# Editing a nanobody against human thioredoxin-like protein 4B

A tyrosine on one helix of human thioredoxin-like protein 4B offers a binder both a broad aromatic ring and a partner for hydrogen bonds. The nanobody examined here is modelled against that residue and its surroundings. Nothing was measured: all structures and outcomes are computed predictions.

Target sequence: MSFLLPKLTSKKEVDQAIKSTAEKVLVLRFGRDEDPVCLQLDDILSKTSSDLSKMAAIYLVDVDQTAVYTQYFDISYIPSTVFFFNGQHMKVDYGSPDHTKFVGSFKTKQDFIDLIEVIYRGAMRGKLIVQSPIDPKNIPKYDLLYQDI

Starting nanobody: QVQLQESGGGLVQAGGSLRLSCTTSGFTFSKYFMSWFRQAPGEEREFVGAIGPSGDITDYADSVEGRFTISRDNAKNTFYLQMNSLKTEDTAVYYCARLGPGGFGGLFIDGYDVWGQGTQVTVSS

In silico complex, binder last:
Amino acid sequence: MSFLLPKLTSKKEVDQAIKSTAEKVLVLRFGRDEDPVCLQLDDILSKTSSDLSKMAAIYLVDVDQTAVYTQYFDISYIPSTVFFFNGQHMKVDYGSPDHTKFVGSFKTKQDFIDLIEVIYRGAMRGKLIVQSPIDPKNIPKYDLLYQDI
Amino acid sequence: QVQLQESGGGLVQAGGSLRLSCTTSGFTFSKYFMSWFRQAPGEEREFVGAIGPSGDITDYADSVEGRFTISRDNAKNTFYLQMNSLKTEDTAVYYCARLGPGGFGGLFIDGYDVWGQGTQVTVSS
């Protein structure tokens, strides 16, 4: 079962989502709805959102209308997904240097579910950084010569 | 050591203008987001606005948007708050702040690691 995901189209809306989301992993997908990789990711997010609703709140963020946040998180590739818990930025070690965001799409729905569970459990224990459960071979790599923004 | 110093505060009549400066030292200013916050008596410190490292990106609280302008001069390690069309509600101590490494920016006060001492702005009716 999939749902239409709520969209955030301004810096103010992102601020409010961060401030108002308590006791769940806030998932912010920065991107563009028409982008082919965003479409792949958004399919996974929408199909898993109901099953994850007790652990996560998922929003699609328009990267072009939230430029302050794209600069705050140094977003150069879309989609980029950032996680919060109780107003705190959650970092994840994917086996790469950047722990502040996940770039690209997941290979499977289960990879996303597993990631949310690890973030949620870590956050409930007071951690601000967790180790990704995803097989490092399934973490997307991006060419430094290509940028979406 | 890292230092931020506000200046330019004072008394001004409603409808008037005032320009605040924040002079910085002890760090590579051009690499950091910088922000203005303010605090009225008995209230929590609130976000006024922010400016990105190059000055191309700015962000403002709704209450000041259209009236206040943030700018920076990276050669002088200084950034500014131009306040126009001042209202009595703008009366507060104004602070400049640096967004810390690894902090996410914007209105979230916990991300700012260095603060100035503040400068008083009083807007009379």

Numbering runs sequentially along each chain and follows no antibody scheme. The target's tyrosine, Tyr72, meets binder Phe33 in CDR1, along with Leu99 and the Gly106 backbone in CDR3. Binder Ile57 in CDR2 covers target Ala67, Val68 and Gln71, while binder Asp59 and Asp62 form salt bridges with target Lys11 and Lys12, respectively. Each mutant is made from, and compared with, the best design so far, called the template.

## F104G+F108P

The predicted effect of F104G+F108P on binding is strongly unfavorable. In the template's CDR3, Phe104 rests against target Phe73 and Phe84, and Phe108 against target Ile18 and Lys19. The mutant has no reliable docked position. Losing both rings probably removes much buried surface, although the pair does not separate their contributions. The template stays.

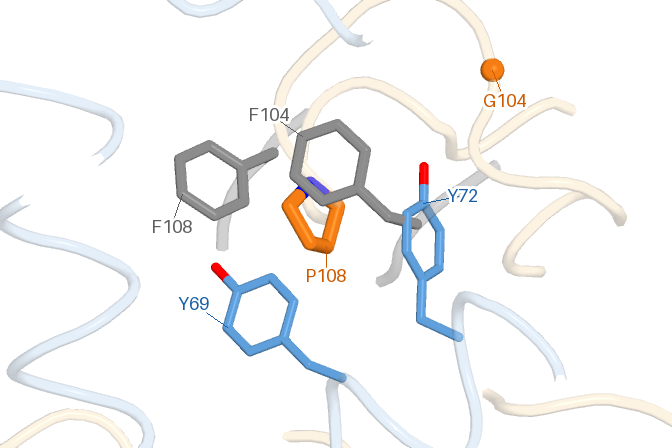
F104G+F108P near target Tyr69 and Tyr72, with the old binder laid onto the new pose; old side chains are gray, new ones orange and target residues blue. Each close-up shows one of several predicted models, with close polar atoms joined by dashes; the text counts only contacts that most of the models share.

## P53L

Built from the template, the P53L mutant is predicted to be much the weaker binder. Pro53 in CDR2 only grazes target Gln71, yet with leucine the nanobody cannot be placed with confidence. So light a contact does not explain the loss, and the edit is dropped.

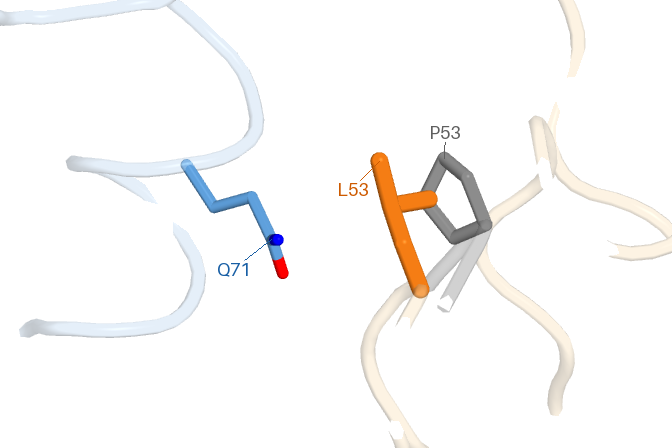
P53L beside target Gln71.

## F108P

Following F108P, the target is expected to be bound far worse than by the template. The ring that lay against target Ile18 and Lys19 is gone, and no dependable pose remains. This edit is therefore damaging even with binder Phe104 intact, probably because proline offers little nonpolar reach and constrains the loop. The template keeps Phe108.

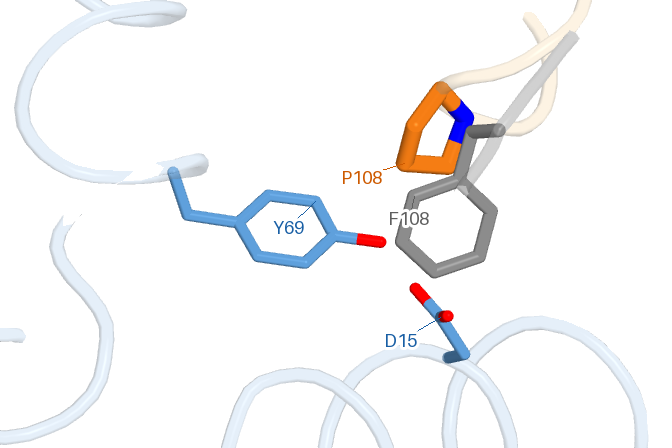
F108P near target Asp15 and Tyr69, with the old binder superimposed on the new pose.

## D59L+F108D

Given D59L+F108D, predicted binding drops sharply. Leucine cannot keep the salt bridge from CDR2 to target Lys11, and aspartate puts a charge where the binder's ring met target Ile18. Either change could be responsible, and the mutant's placement is too uncertain to interpret. Neither is kept.

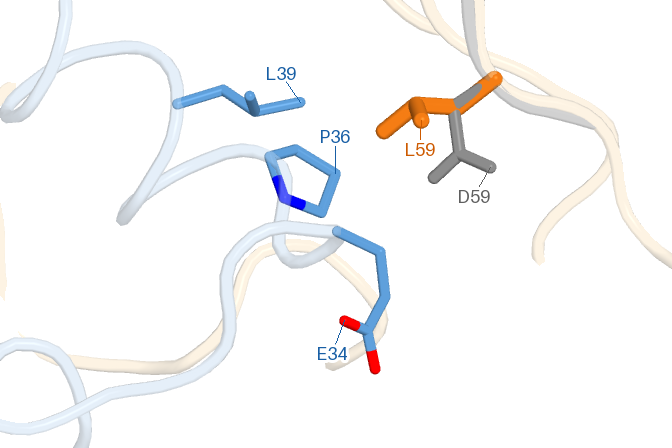
D59L with target Glu34, Pro36 and Leu39, the old binder overlaid on the new pose.

## A50L

The predicted effect of A50L on binding is strongly favorable. Ala50 in CDR2 hardly reaches target Tyr72, whereas leucine settles against target Val68. The pose shifts: binder Gly106 gives up its backbone hydrogen bond to target Tyr72, binder Gly100 and Pro101 take over that role, and the binder's Gly103 backbone bonds to target His89. The larger nonpolar side chain appears to reseat the nanobody, with effects well beyond its own position. This mutant becomes the template.

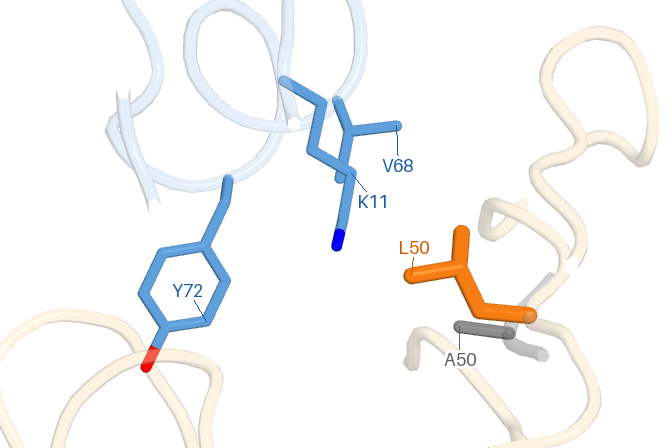
A50L among target Lys11, Val68 and Tyr72.

## L107I+I109P

The L107I+I109P mutant is modelled as a much weaker binder than the template. In the template's CDR3, Leu107 now lies against target Tyr69 and Tyr72; isoleucine merely brushes target Lys11 and Asp15. Binder position 109 makes no steady contact before or after. The pose moves again, parting binder Leu50 from target Val68. Isoleucine's different branching or proline's rigidity may distort the loop, and both edits are discarded.

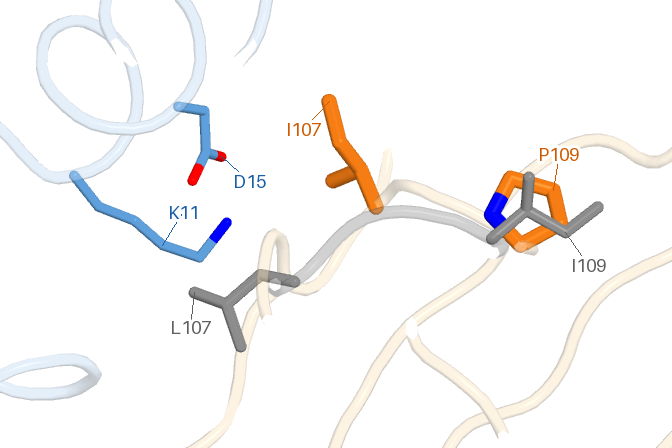
L107I+I109P near target Lys11 and Asp15, with the old binder laid onto the new pose.

## L107G

Following L107G, the target is expected to be bound worse than by the template. Glycine has no side chain to set against target Tyr69 and Tyr72, and the backbone hydrogen bonds from binder Pro101 and Gly103 disappear. New contacts, including a backbone bond from binder Tyr60 to target Lys12, apparently fail to compensate. This single edit suggests that bulk at binder position 107 matters. Leucine stays.

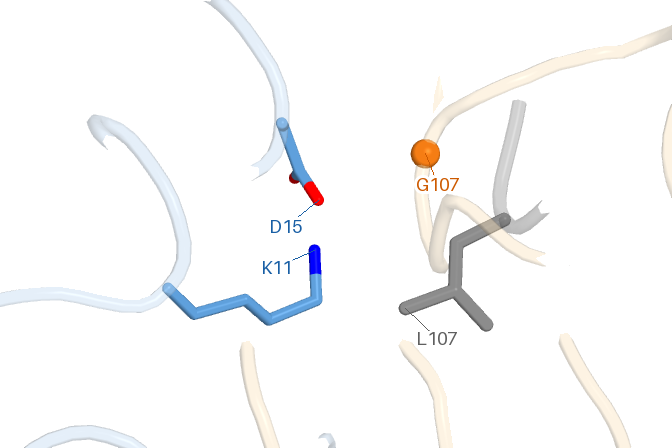
L107G near target Lys11 and Asp15, with the old binder superimposed on the new pose.

## L50V+G103Y

Given L50V+G103Y, predicted binding rises. Binder Val50 keeps the contact with target Val68 and adds Lys11. In CDR3, Gly103 offered a backbone bond to target His89, whereas tyrosine spreads across target Tyr72, Phe73, His89 and Thr100. The binder's Leu107 backbone also bonds to target Tyr69.

These gains seem to outweigh the loss of the binder's Asp59 salt bridge and its Gly100 and Pro101 hydrogen bonds. Neither edit can be credited alone, and both enter the template.

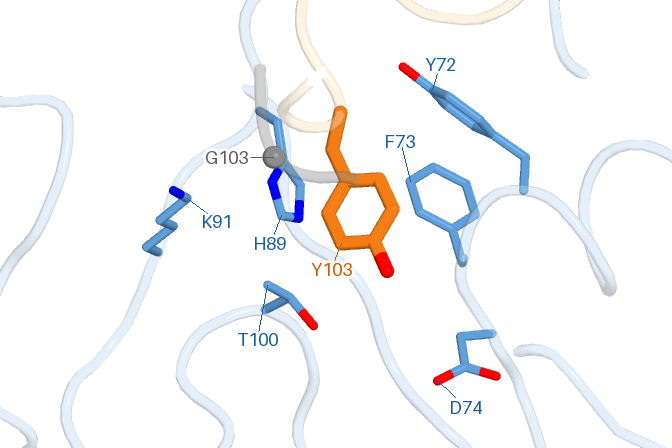
G103Y among target Tyr72, Phe73, Asp74, His89, Lys91 and Thr100.

## F33M+L99T

The computed effect of F33M+L99T on binding is strongly unfavorable. Binder Phe33 and Leu99 both press against target Tyr72, with Phe33 also covering target Gln71. A flexible methionine and a small, polar threonine plausibly enclose the tyrosine less well, although the mutant yields no trustworthy pose to confirm this. The template is unchanged.

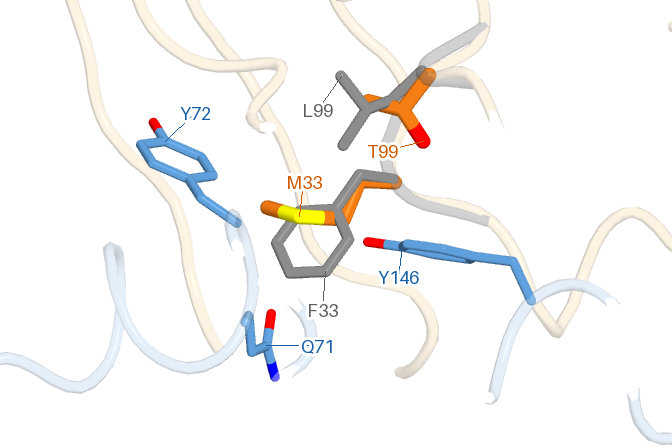
F33M+L99T with target Gln71, Tyr72 and Tyr146, the old binder overlaid on the new pose.

## P53N

The P53N mutant is predicted to be neither clearly stronger nor weaker than the template. Asparagine, like proline, only skims target Gln71. Binder Tyr103 gains a backbone hydrogen bond with target His89 and contact with target Lys91, showing that added contacts need not improve a design. Proline is retained.

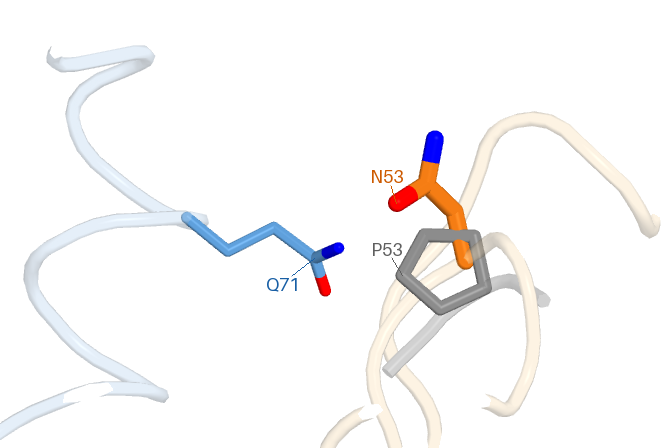
P53N beside target Gln71.

## I57M+G106W

Following I57M+G106W, the target is expected to be bound far worse than by the template. Binder Ile57 fits against target Ala67, Val68 and Gln71, while Gly106 lies just within reach of target Ile18, Tyr69, Tyr72 and Phe84. Tryptophan may be too large for that space, or methionine may fit the helix less snugly. No reliable pose emerges, and neither edit is kept.

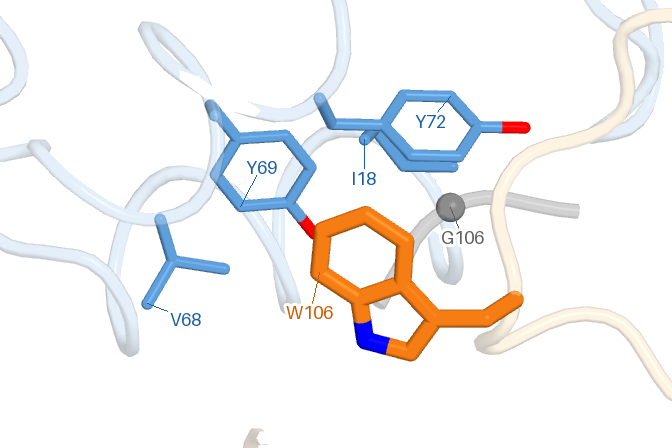
G106W among target Ile18, Val68, Tyr69 and Tyr72.

## F104L+L107Q

Given F104L+L107Q, modelled binding drops steeply. In this template, Phe104 contacts target Gln88, and Leu107 nestles against target Val68, Tyr69 and Tyr72. Glutamine's polar amide is probably ill suited to that largely nonpolar patch, but the lost ring may also contribute. The mutant's position is uncertain, and the template stands.

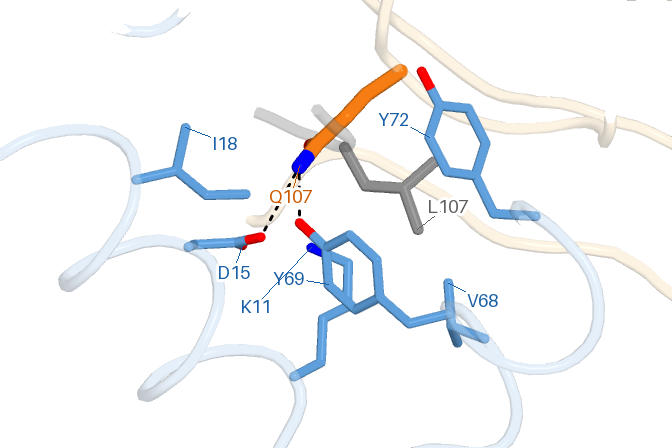
L107Q with target Lys11, Asp15, Ile18, Val68, Tyr69 and Tyr72.

## P53I+D59E

The predicted effect of P53I+D59E on binding is unfavorable. Binder Ile53 gains a backbone hydrogen bond to target Gln71, and Glu59 meets target Lys11 and Val68 just as aspartate did. Binder Tyr103 also reaches target Gln88 and Leu128. These contacts do not account for the decline. Both edits are set aside.

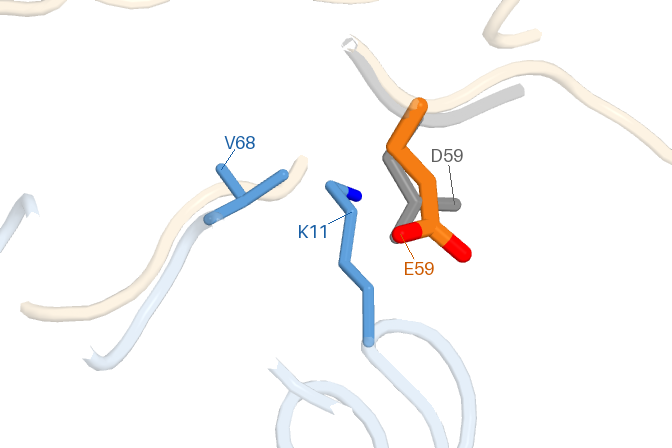
D59E beside target Lys11 and Val68.

## P101G+Y103G

Built from the template, the P101G+Y103G mutant is predicted to be the weaker binder. Binder position 101 has no steady target contact in either form. At 103, the ring's packing against target Tyr72, Phe73, His89 and Thr100 gives way to glancing contact with target Gly87, Gln88 and His89. Lost packing is a likely cause, though the glycines may also loosen CDR3. The template is retained.

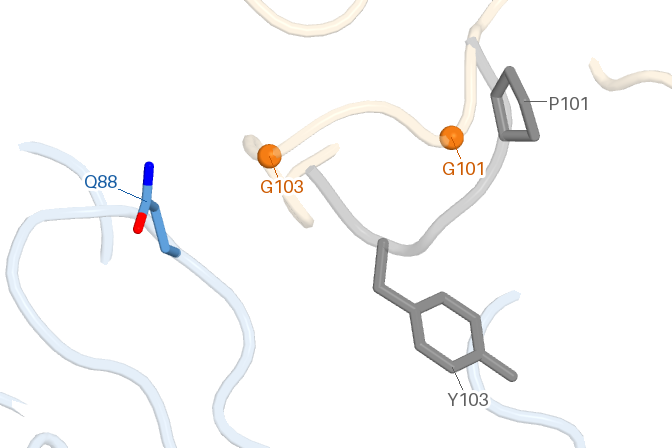
P101G+Y103G near target Gln88, with the old binder laid onto the new pose.

## P53L+L107F

Following P53L+L107F, the target is expected to be bound better than by the template. Binder Leu53 lies against target Gln71, which proline scarcely reached, and makes a backbone hydrogen bond to it. Binder Phe107 covers target Val68, Tyr69 and Tyr72 as leucine did and extends its packing to target Lys11, although leucine's backbone bonds are lost.

An aromatic ring plausibly suits these tyrosines, but the gain belongs to the pair. Because P53L alone was very damaging in the starting design, its effect seems to depend on the surrounding sequence. Both edits enter the template.

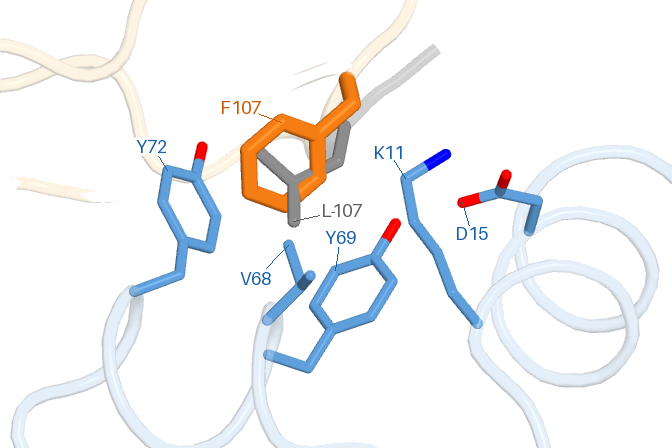
L107F among target Lys11, Asp15, Val68, Tyr69 and Tyr72.

## F33M+F108P

Given F33M+F108P, predicted binding drops sharply. Binder Met33 preserves phenylalanine's contacts with target Gln71 and Tyr72 and adds Val68. Proline at 108, however, loses the ring's hold on target Asp15, Ile18 and Lys19, and binder Phe104 leaves target Phe73, His89 and Thr100. A new salt bridge from binder Lys31 to target Asp148 does not rescue the mutant. F108P, harmful alone earlier, is the likelier cause. Neither edit is kept.

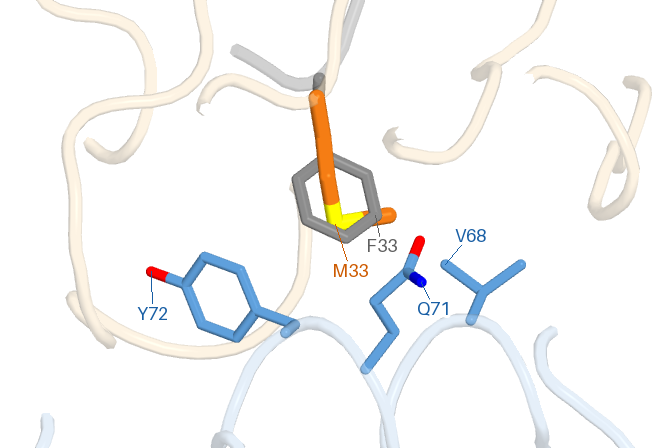
F33M beside target Val68, Gln71 and Tyr72.

## I57L+F107M

The computed effect of I57L+F107M on binding is strongly unfavorable. Binder Ile57 and Phe107 both lie along the target helix around Val68. Their replacements are still hydrophobic, yet the mutant finds no convincing pose, which suggests that shape matters at one or both positions. The template stays.

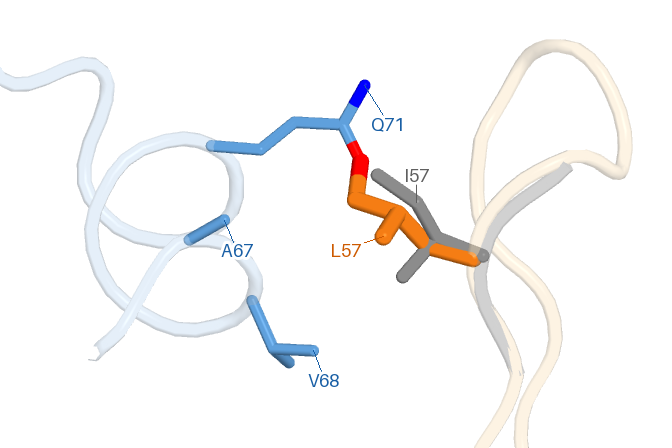
I57L near target Ala67, Val68 and Gln71, with the old binder superimposed on the new pose.

## A50V+P53L+G103Y+L107F

The best design overall carries these edits relative to the start. Its interface is modelled with confidence, and it is predicted to bind far better than the starting nanobody.

Final nanobody: QVQLQESGGGLVQAGGSLRLSCTTSGFTFSKYFMSWFRQAPGEEREFVGVIGLSGDITDYADSVEGRFTISRDNAKNTFYLQMNSLKTEDTAVYYCARLGPGYFGGFFIDGYDVWGQGTQVTVSS

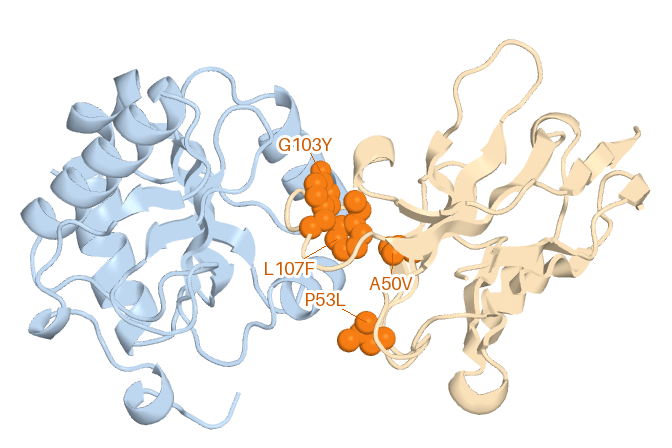
The whole final complex, with the target pale blue, the binder pale orange and the side chains that differ from the start as orange spheres.

The predictions favor a binder that wraps the target helix from Ala67 to Phe73 in well-fitted nonpolar side chains. Binder Phe33, Leu99 and Phe107 surround target Tyr72, while the binder backbone from 104 to 106 hydrogen-bonds to it. Valine or leucine at binder position 50 joins Ile57 on target Val68, and binder Leu53 meets target Gln71, though its benefit appears only alongside Phe107.

Aromatic residues in CDR3 are favored on the neighboring surfaces. Binder Phe108 holds target Ile18 and Lys19. The target patch of Phe73, His89 and Thr100 takes another ring, supplied by binder Tyr103 in an earlier template and by Phe104 in the final model. Among the salt bridges, binder Asp62 keeps its link to target Lys12, while the one to target Lys11 appears dispensable.

The clearest things to avoid in the binder are proline at 108 and glycine at 107. With less certainty, because the edits came in pairs, the predictions also disfavor a charge at 108, bulk at 106, polar residues at 99 or 107, removal of the rings at 103 or 104, and replacement of Phe33 or Ile57.